# Editing a minibinder against a periplasmic heavy metal sensor

The target, a periplasmic heavy metal sensor from an Ignavibacteria bacterium: MKALLSFVVFLFAVNQINAQPWEMRENQRKKLEEFKKIKLIEVLDLSEEESTRFFALYNEHQKKVQNIQRERDKVIDQLERLTKDESSFQPKKFEELEARLNSLEQELFRNRLEFHSSIKNVLPPYKVAKYYVFEREFMREVNKLLMMRRGRPAPEE

The starting binder, 67 residues in four helices: MSESTIFDKLLELLKLAFEGESEEKIERVLSTMTDDEFDQAIEDLIPFLASGDYDEEEIAEFISELA

Folding the sequences together gives this model.
């Protein structure tokens, strides 16, 4: 697990160092965010006022998520160091790190619930419901592209 | 093909998929990409998904499908 989430983020940054990869990665991330925000506006039929208020909450929420995930990555890094050699393993330190991981997961869940509650103050119930549907659809469509790519037959002629 | 062009194709694929376009149309764009190009585009997408409002199990399942 550590290699997929934490290492993908770090390896991706390292892999992109060649020709100003930092700026290209930030530009790519901004393009994805803009694409997602455009789709949110379209699917939820957001007015200008709704967009301004919703995205203020959305951006604050995303920032909190990123901060929590960064803290989780630090804990995973410590676990990696703790597990390099069984003979030097410290069970008490592991218990502390495990408790920290559990606390961070609870914080992520709470932050998500707080965000969902806050958008009820700026969107009517119908659009809040559509936001829930959109988030699942966005991930589903990404998975569909991956599955279509993996299901492509190799050229055999 | 440049990284910018590869990423623009990923955005086109996302648009086609999200708008419910036919699989034939999506496959046509996919066919303009090599396996390495598609893998690179997906790798660029992973950090974006990890920073989003998706739980860890959804992301882990997605990443396991990449293997």
């Amino acid at each position: 697990m550590k290699a997929l989430l934490s290492f993908v983020v770090f390896l991706f940054a390292v892999n992109q160092i060649n020709a100003q990869p930092w700026e290209m990665r930030e530009n790519q991330r901004k393009k994805l965010e803009e694409f997602k925000k455009i789709k949110l506006i379209e699917v939820l039929d957001l007015s200008e006022e709704e967009s301004t208020r919703f995205f203020a909450l959305y951006n604050e929420h995303q920032k909190k998520v990123q901060n929590i995930q960064r803290e989780r990555d630090k804990v995973i890094d410590q676990l990696e160091r703790l597990t390099k050699d069984e003979s030097s393993f410290q069970p008490k330190k592991f218990e502390e790190l495990e408790a920290r991981l559990n606390s961070l997961e609870q914080e992520l869940f709470r932050n998500r619930l707080e965000f969902h509650s806050s958008i009820k103050n700026v969107l009517p119930p119908y659009k809040v419901a559509k936001y829930y549907v959109f988030e699942r659809e966005f991930m589903r469509e990404v998975n569909k592209l991956l599955m279509m790519r993996r299901g492509r037959p190799a050229p055999e002629e | 093909m440049s990284e910018s062009t590869i990423f623009d194709k990923l955005l086109e694929l996302l648009k086609l998929a999200f708008e419910g376009e036919s699989e034939e149309k999506i496959e046509r764009v996919l066919s303009t990409m090599t396996d390495d190009e598609f893998d690179q585009a997906i790798e660029d997408l992973i950090p974006f998904l990890a920073s989003g409002d998706y739980d860890e199990e959804e992301i882990a399942e997605f990443i396991s499908e990449l293997a």

The site is largely helical. The target presents nonpolar Leu32, Phe35, Phe138, Met139, Val142, Leu145, Leu146 and Met148 among charged residues such as Lys31, Lys39, Glu141 and Arg149. All structures and changes in binding here are computed, not measured. Each trial edits the best design so far, called the parent. Edited residues are the binder's, and the partners they touch are the target's.

1. The edits p.Leu11Ala/p.Ile26Met/p.Ala67Trp replace residues that meet Lys31, meet Met148 and graze Arg150, respectively. Swap them in and the binder ends up much weaker in prediction. No reliable bound structure emerges, so the cause is unclear.

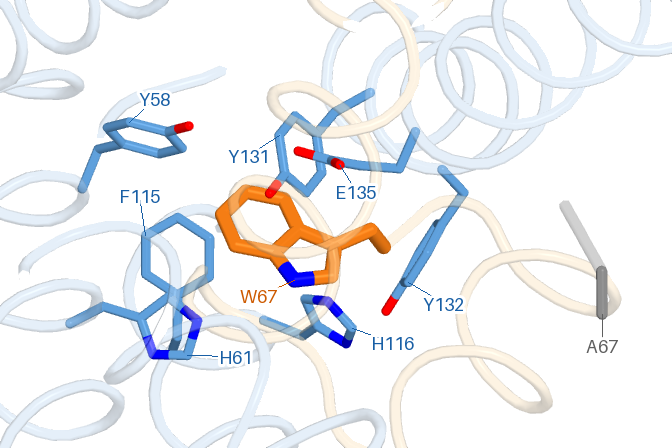
Edit p.Ala67Trp, overlaid on the parent's pose near target Tyr58, His61 and Tyr131, with the old side chain gray, the new orange and target residues blue. These views use one predicted model apiece and draw its polar contacts as dashes; the text counts only contacts that most of the models share.

2. In p.Asp8Ser/p.Ser31Arg/p.Ala67Lys, Asp8 starts with a salt bridge to Lys31, while Ser31 and Ala67 brush Arg152 and Arg150. With the binder so modified, predicted affinity holds steady, and the parent stays. None of the new residues makes a lasting contact, suggesting that this bridge is dispensable.

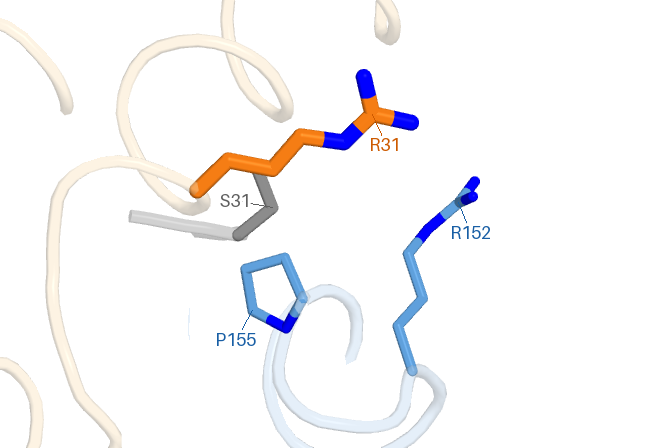
Edit p.Ser31Arg with target Arg152 and Pro155.

3. The pair p.Ala17Arg/p.Ile42Met replaces an alanine resting on Glu141 and an isoleucine without a stable partner. Against the parent, this variant wins on predicted affinity by a wide margin and is carried forward. Arg17 forms a salt bridge with Glu141 and lies along Lys144 and Leu145, despite the lysine's like charge. Met42 reaches Val142 and Leu146. Charge pairing, added nonpolar contact or both may explain the gain.

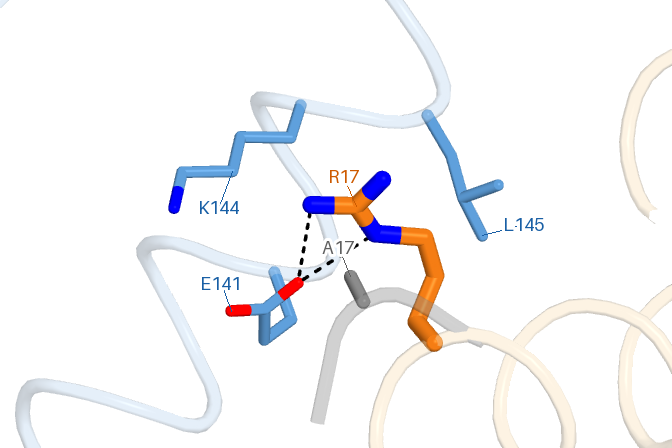
Edit p.Ala17Arg with target Glu141, Lys144 and Leu145.

4. Next come p.Phe7Leu/p.Leu10Ala/p.Tyr54His. Phe7 lies against Gln28 and Leu32, Leu10 grazes Leu145, and Tyr54 hydrogen-bonds to Glu135 while covering Phe138 and Met139. The computed call: far worse. The variant cannot be placed with confidence; all three side chains shrink, so lost packing is one possibility.

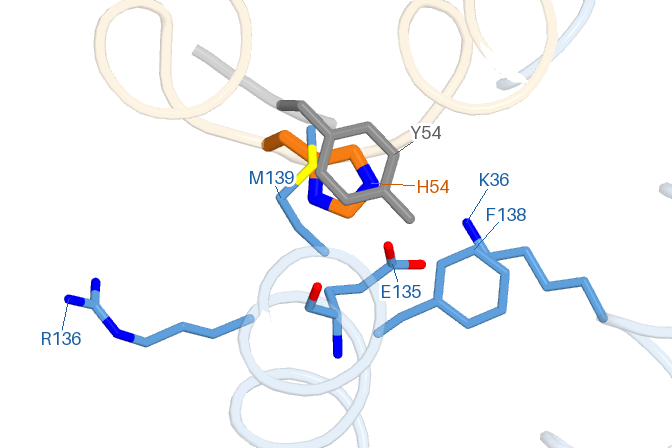
Edit p.Tyr54His with target Glu135, Phe138 and Met139.

5. In p.Leu14Val/p.Ser51Gly/p.Glu56Ile/p.Glu58Lys, Leu14 starts against Phe35 and Leu145, Ser51 skims Val65 and its neighbours, and the glutamates pair with Arg72 and Arg136. The change greatly hurts predicted binding. Val14 meets Phe138 instead, Gly51 stays peripheral, and both salt bridges vanish, leaving Lys58 beside Arg136. Poorer packing and charge matching may both contribute.

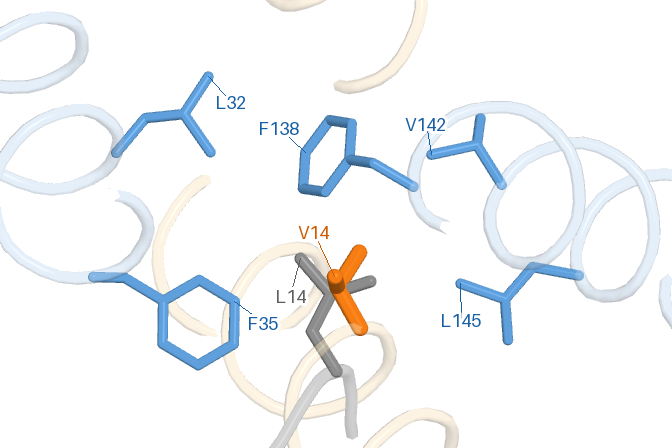
Edit p.Leu14Val with target Phe35, Phe138 and Leu145.

6. The set p.Glu23Asp/p.Phe38Gly/p.Asp39Lys alters Glu23 on Met148, Phe38 on Leu146 and Arg149, and Asp39, which pairs with Arg150. Swap these in and the binder is predicted to bind much like the parent, which stays. Asp23 keeps Met148, but Gly38 and Lys39 only brush Arg149. New contacts from binder Leu30 to Arg149 and binder Met42 to Leu145 may compensate.

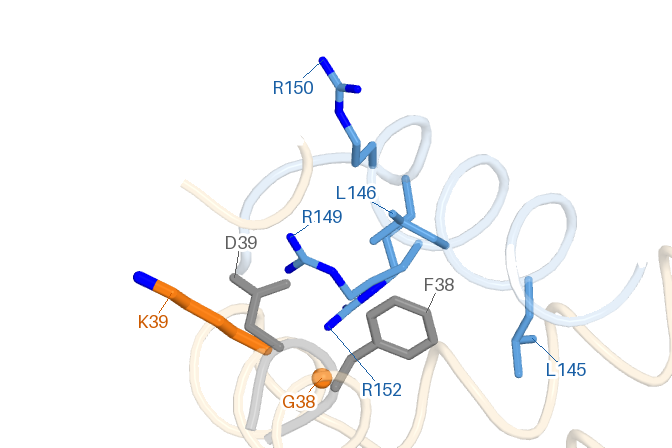
Edits p.Phe38Gly/p.Asp39Lys with target Leu146, Arg149 and Arg150.

7. Before p.Asp53Gly/p.Phe62Met, loop residue Asp53 hydrogen-bonds to His61, His116 and Tyr131, and Phe62 covers Met139, Val142 and Leu146. Through these edits, modelled affinity holds steady; neither is kept. Gly53 loses those bonds, while Met62 retains Val142 and Leu146. The polar network appears nonessential, and methionine seems a workable substitute for the ring.

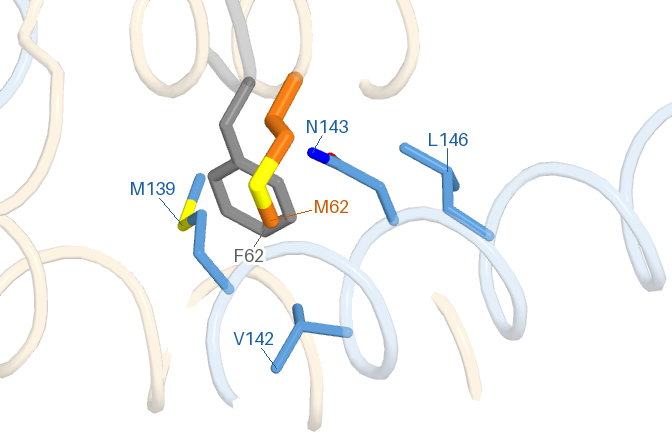
Edit p.Phe62Met with target Met139, Val142 and Leu146.

8. The pair p.Phe18Leu/p.Ala67Gln changes a helix 1 ring touching Phe35, Lys39, Phe134, Phe138 and Glu141, and a terminal alanine with no steady partner. Against the parent, the variant wins on predicted affinity and replaces it. Leu18 keeps all but Phe134, and Gln67 grazes Gln16. Binder Leu11 gains Phe35, Leu14 gains Val142, and Glu19 pairs with Lys39, so the smaller side chain may let helix 1 settle better.

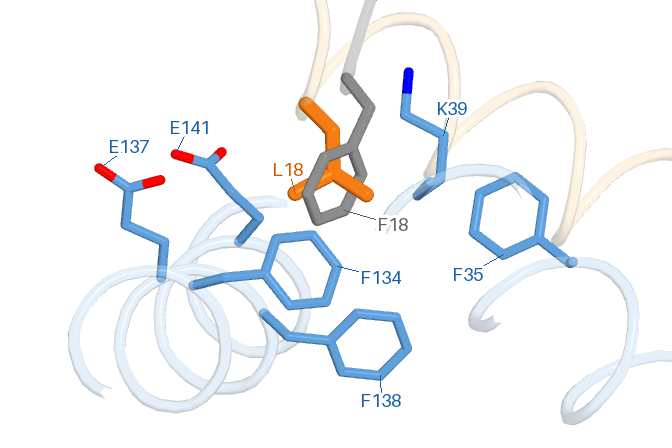
Edit p.Phe18Leu with target Phe35, Lys39, Phe134 and Phe138.

9. Next are p.Leu13Glu/p.Tyr54Phe/p.Glu58Asp/p.Glu65Gln. Leu13 touches Leu145, Tyr54 now hydrogen-bonds to Lys36, Glu58 pairs with Arg136, and Glu65 lies against Leu146 and Met147. The computed call: far worse. There is no trustworthy complex to inspect, though a charge beside Leu145 and the missing tyrosine hydroxyl are plausible costs.

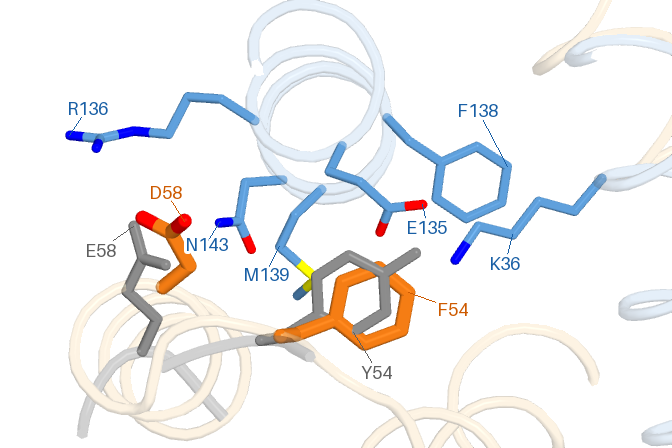
Edits p.Tyr54Phe/p.Glu58Asp with target Lys36, Arg136 and Met139.

10. In p.Leu10Thr/p.Glu27Asp/p.Leu49Gln/p.Glu58Asp, the old residues respectively graze Leu145, touch Met148, rest on Met139 and pair with Arg136. The change badly hurts predicted binding. The binder shifts: Gln49 hydrogen-bonds to Asn143, Thr10 still grazes Leu145, and neither aspartate holds a contact. A polar amide may suit the Met139 patch poorly, and the shorter acids may lack reach.

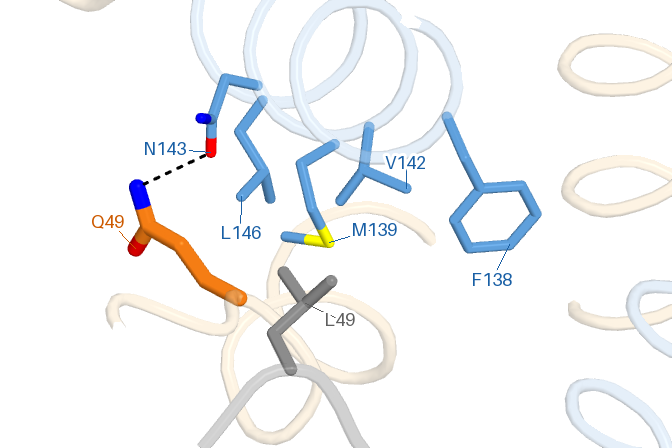
Edit p.Leu49Gln with target Met139, Asn143 and Leu146.

11. Now take p.Glu27Tyr/p.Phe48Leu/p.Ser51Asp/p.Phe62Met. Glu27 touches Met148; Phe48 meets Leu32, Glu33, Lys36 and Phe138; Ser51 skims the Val65 region; and Phe62 covers Met139, Val142 and Leu146. Swap in all four and the binder ends up stronger in prediction, becoming the parent. Leu48 lies against Gln28, Arg29 and Leu32, and Asp51 bridges to Arg25 and Arg29, although Asp73 is near. Tyr27 keeps Met148, and Met62 adds Asn143. The new salt bridges are a plausible cause, but no edit is tested alone.

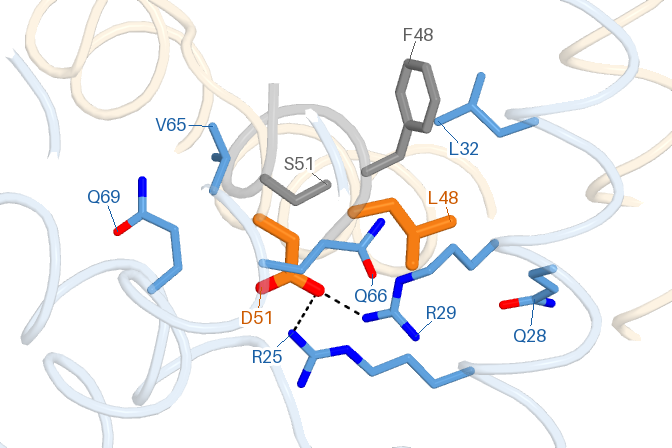
Edits p.Phe48Leu/p.Ser51Asp with target Arg25, Gln28, Arg29 and Leu32.

12. The set p.Phe7Tyr/p.Arg17Asn/p.Leu30Tyr/p.Glu65Gln alters Phe7 on Gln28 and Lys31, Arg17 paired with Glu141, Leu30 on Met148 and Arg149, and Glu65 on Leu146. With these edits, predicted affinity falls steeply. The binder's placement is uncertain, but asparagine cannot supply arginine's charge or reach, which may matter.

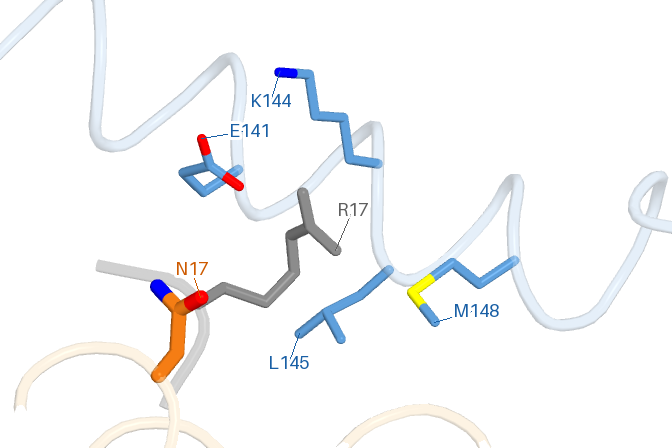
Edit p.Arg17Asn, overlaid on the parent's pose near target Glu141, Lys144 and Leu145.

13. In p.Leu30Met/p.Pro47Asp/p.Leu49Met, Leu30 starts on Met148 and Arg149, Pro47 brushes Ile17 and Arg25, and Leu49 meets Phe138 and Met139. Against the parent, the variant wins on modelled affinity and is carried forward. Met30 keeps the same partners, Asp47 rests on Ile17 and forms a salt bridge with Arg25, and Met49 adds Val142. These contacts may help, as may removing a proline from helix 3.

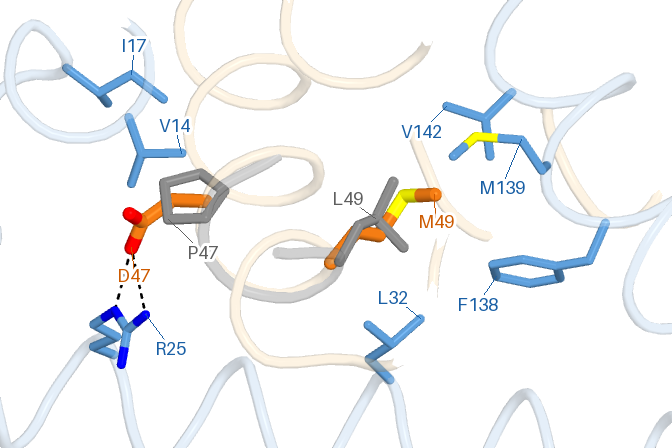
Edits p.Pro47Asp/p.Leu49Met with target Ile17, Arg25, Phe138, Met139 and Val142.

14. Before p.Arg17Pro/p.Glu56Met, Arg17 pairs with Glu141 and extends along Lys144, Leu145 and Met148, while Glu56 touches Phe10 and pairs with Arg72. The computed call: far worse. No dependable structure results. Neither replacement can form a salt bridge, and proline probably distorts helix 1.

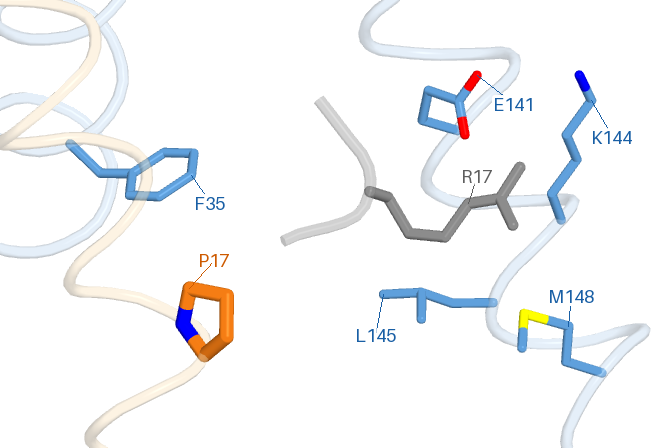
Edit p.Arg17Pro, overlaid on the parent's pose near target Glu141, Leu145 and Met148.

15. Next come p.Ser4Thr/p.Leu18Asn/p.Leu45His. Ser4 hydrogen-bonds to Lys31, Leu18 meets Phe35, Lys39, Phe138 and Glu141, and Leu45 spans Leu32 and Val142. The change severely hurts predicted binding. Thr4 disengages, Asn18 trades Phe138 and Glu141 for a hydrogen bond to Glu42, and His45 merely grazes Leu32. Polar groups seem poor replacements on this oily surface.

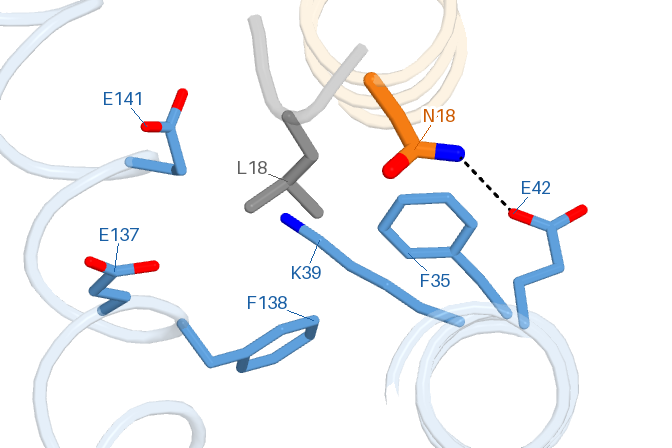
Edit p.Leu18Asn with target Phe35, Lys39, Glu42 and Phe138.

16. The helix 3 edits p.Asp39Trp/p.Met42Tyr/p.Met49Trp replace Asp39 paired with Arg150, Met42 on Val142, Leu145 and Leu146, and Met49 on Phe138, Met139 and Val142. Swap them in and the binder is expected to end up far weaker. Trp39 exchanges the bridge for Leu146, Tyr42 loses Leu145 but bonds to Asn143, and Trp49 trades Val142 for Lys36. Binder Tyr54 loses Lys36, Phe138 and Met139, exactly the partners of Trp49, suggesting that the bulky ring displaces it.

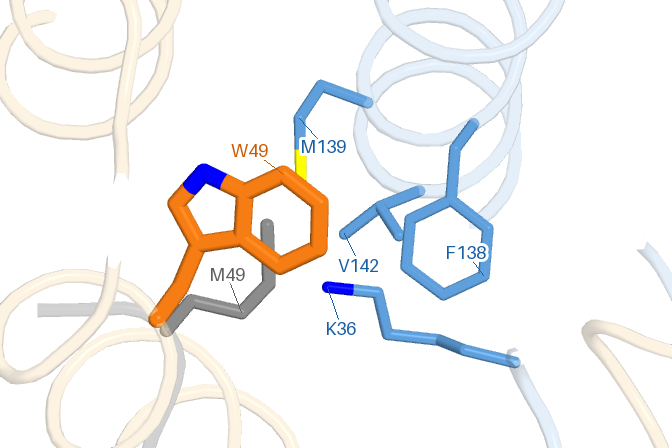
Edit p.Met49Trp with target Lys36, Phe138, Met139 and Val142.

17. The set p.Arg17Glu/p.Leu45Val/p.Met49Arg alters Arg17 paired with Glu141, Leu45 on Leu32 and Val142, and Met49 on the Phe138 patch. Through these edits, predicted affinity falls sharply. Glu17 pairs with Lys144 but sits near like-charged Glu141, Val45 loses Leu32, and Arg49 finds no stable partner. Repulsion and lost nonpolar contact probably outweigh the new bridge.

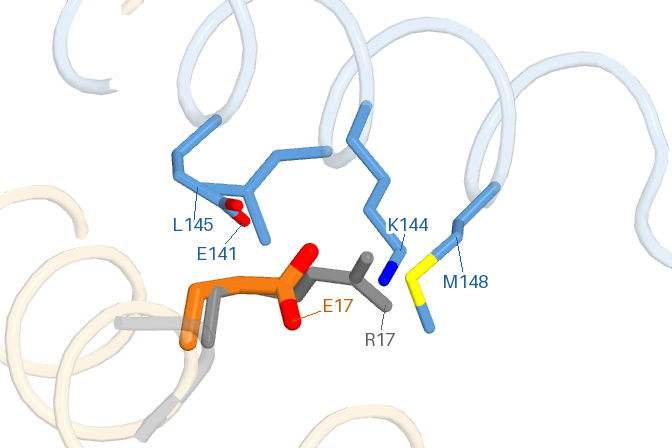
Edit p.Arg17Glu with target Glu141 and Lys144.

18. In p.Met42Phe/p.Asp51Glu, Met42 starts on Val142, Leu145 and Leu146, and Asp51 pairs with Arg25 and Arg29. Against the parent, the variant ties on predicted affinity and is not kept. Phe42 retains Val142 and Leu146, while Glu51 keeps both bridges and adds one to Arg70. Preserving each position's chemistry seems sufficient, and the extra bridge brings no evident net gain.

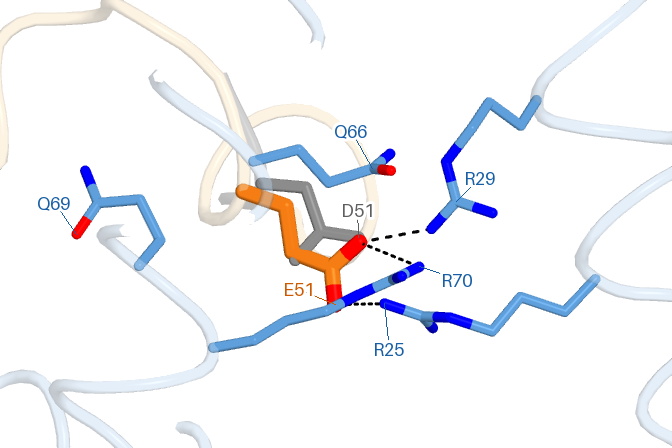
Edit p.Asp51Glu with target Arg25, Arg29 and Arg70.

19. The pair p.Leu13Tyr/p.Asp44Ser replaces a leucine on Leu145 and an aspartate hydrogen-bonded to Gln28. The computed call: worse. Tyr13 keeps Leu145, but Ser44 scarcely reaches Gln28, and backbone bonds from binder Met30 and Met33 move from Arg149 to Arg152. Either the lost bond or this rearrangement could be responsible.

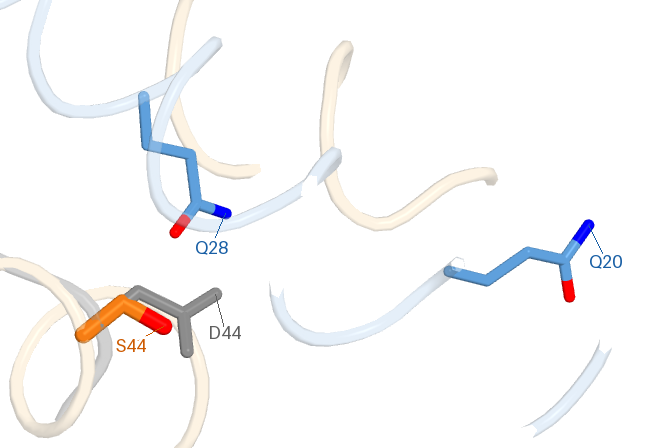
Edit p.Asp44Ser with target Gln20 and Gln28.

The best design is that of trial 13, which accumulates p.Ala17Arg/p.Phe18Leu/p.Glu27Tyr/p.Leu30Met/p.Ile42Met/p.Pro47Asp/p.Phe48Leu/p.Leu49Met/p.Ser51Asp/p.Phe62Met/p.Ala67Gln. It is predicted to bind far better than the start, with a confidently modelled interface.

Its sequence: MSESTIFDKLLELLKLRLEGESEEKIYRVMSTMTDDEFDQAMEDLIDLMADGDYDEEEIAEMISELQ

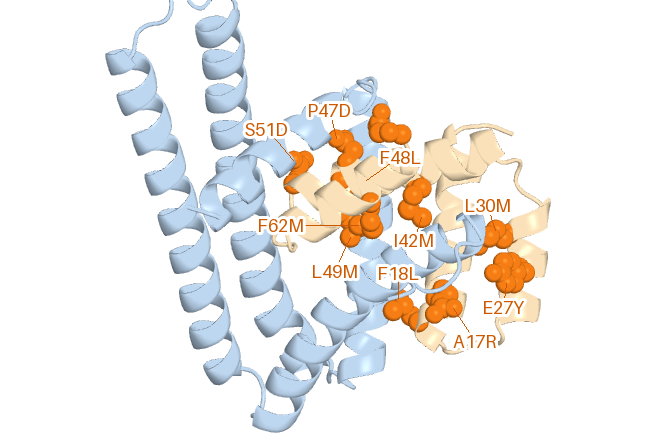
The final complex, with the target pale blue, the binder pale orange and side chains that differ from the start as orange spheres.

For this target, the predictions favor a nonpolar centre bordered by matched charges. Binder Leu14 and Leu18 cover target Phe35 and Phe138, binder Leu45 and Leu48 meet target Leu32, and binder Met42, Met49 and Met62 surround target Val142. Leucine and methionine suit these positions, with phenylalanine also tolerated at 42 and 62. Binder Tyr54 adds a ring against target Phe138 and Met139 and a hydrogen bond to Lys36. At the border, the favored designs place arginine at 17, facing target Glu141, and acids at 47 and 51, facing the basic patch of target Arg25 and Arg29.

The predictions disfavor designs with polar or charged residues at binder positions 18, 45 or 49, valine at 14 or 45, tryptophan at 49, or asparagine, proline or glutamate at 17, as well as those replacing Tyr54, Glu56 or Glu58. Positions 8, 38 and 53 appear more forgiving. Because every trial combines edits, each of these single-position preferences remains an inference.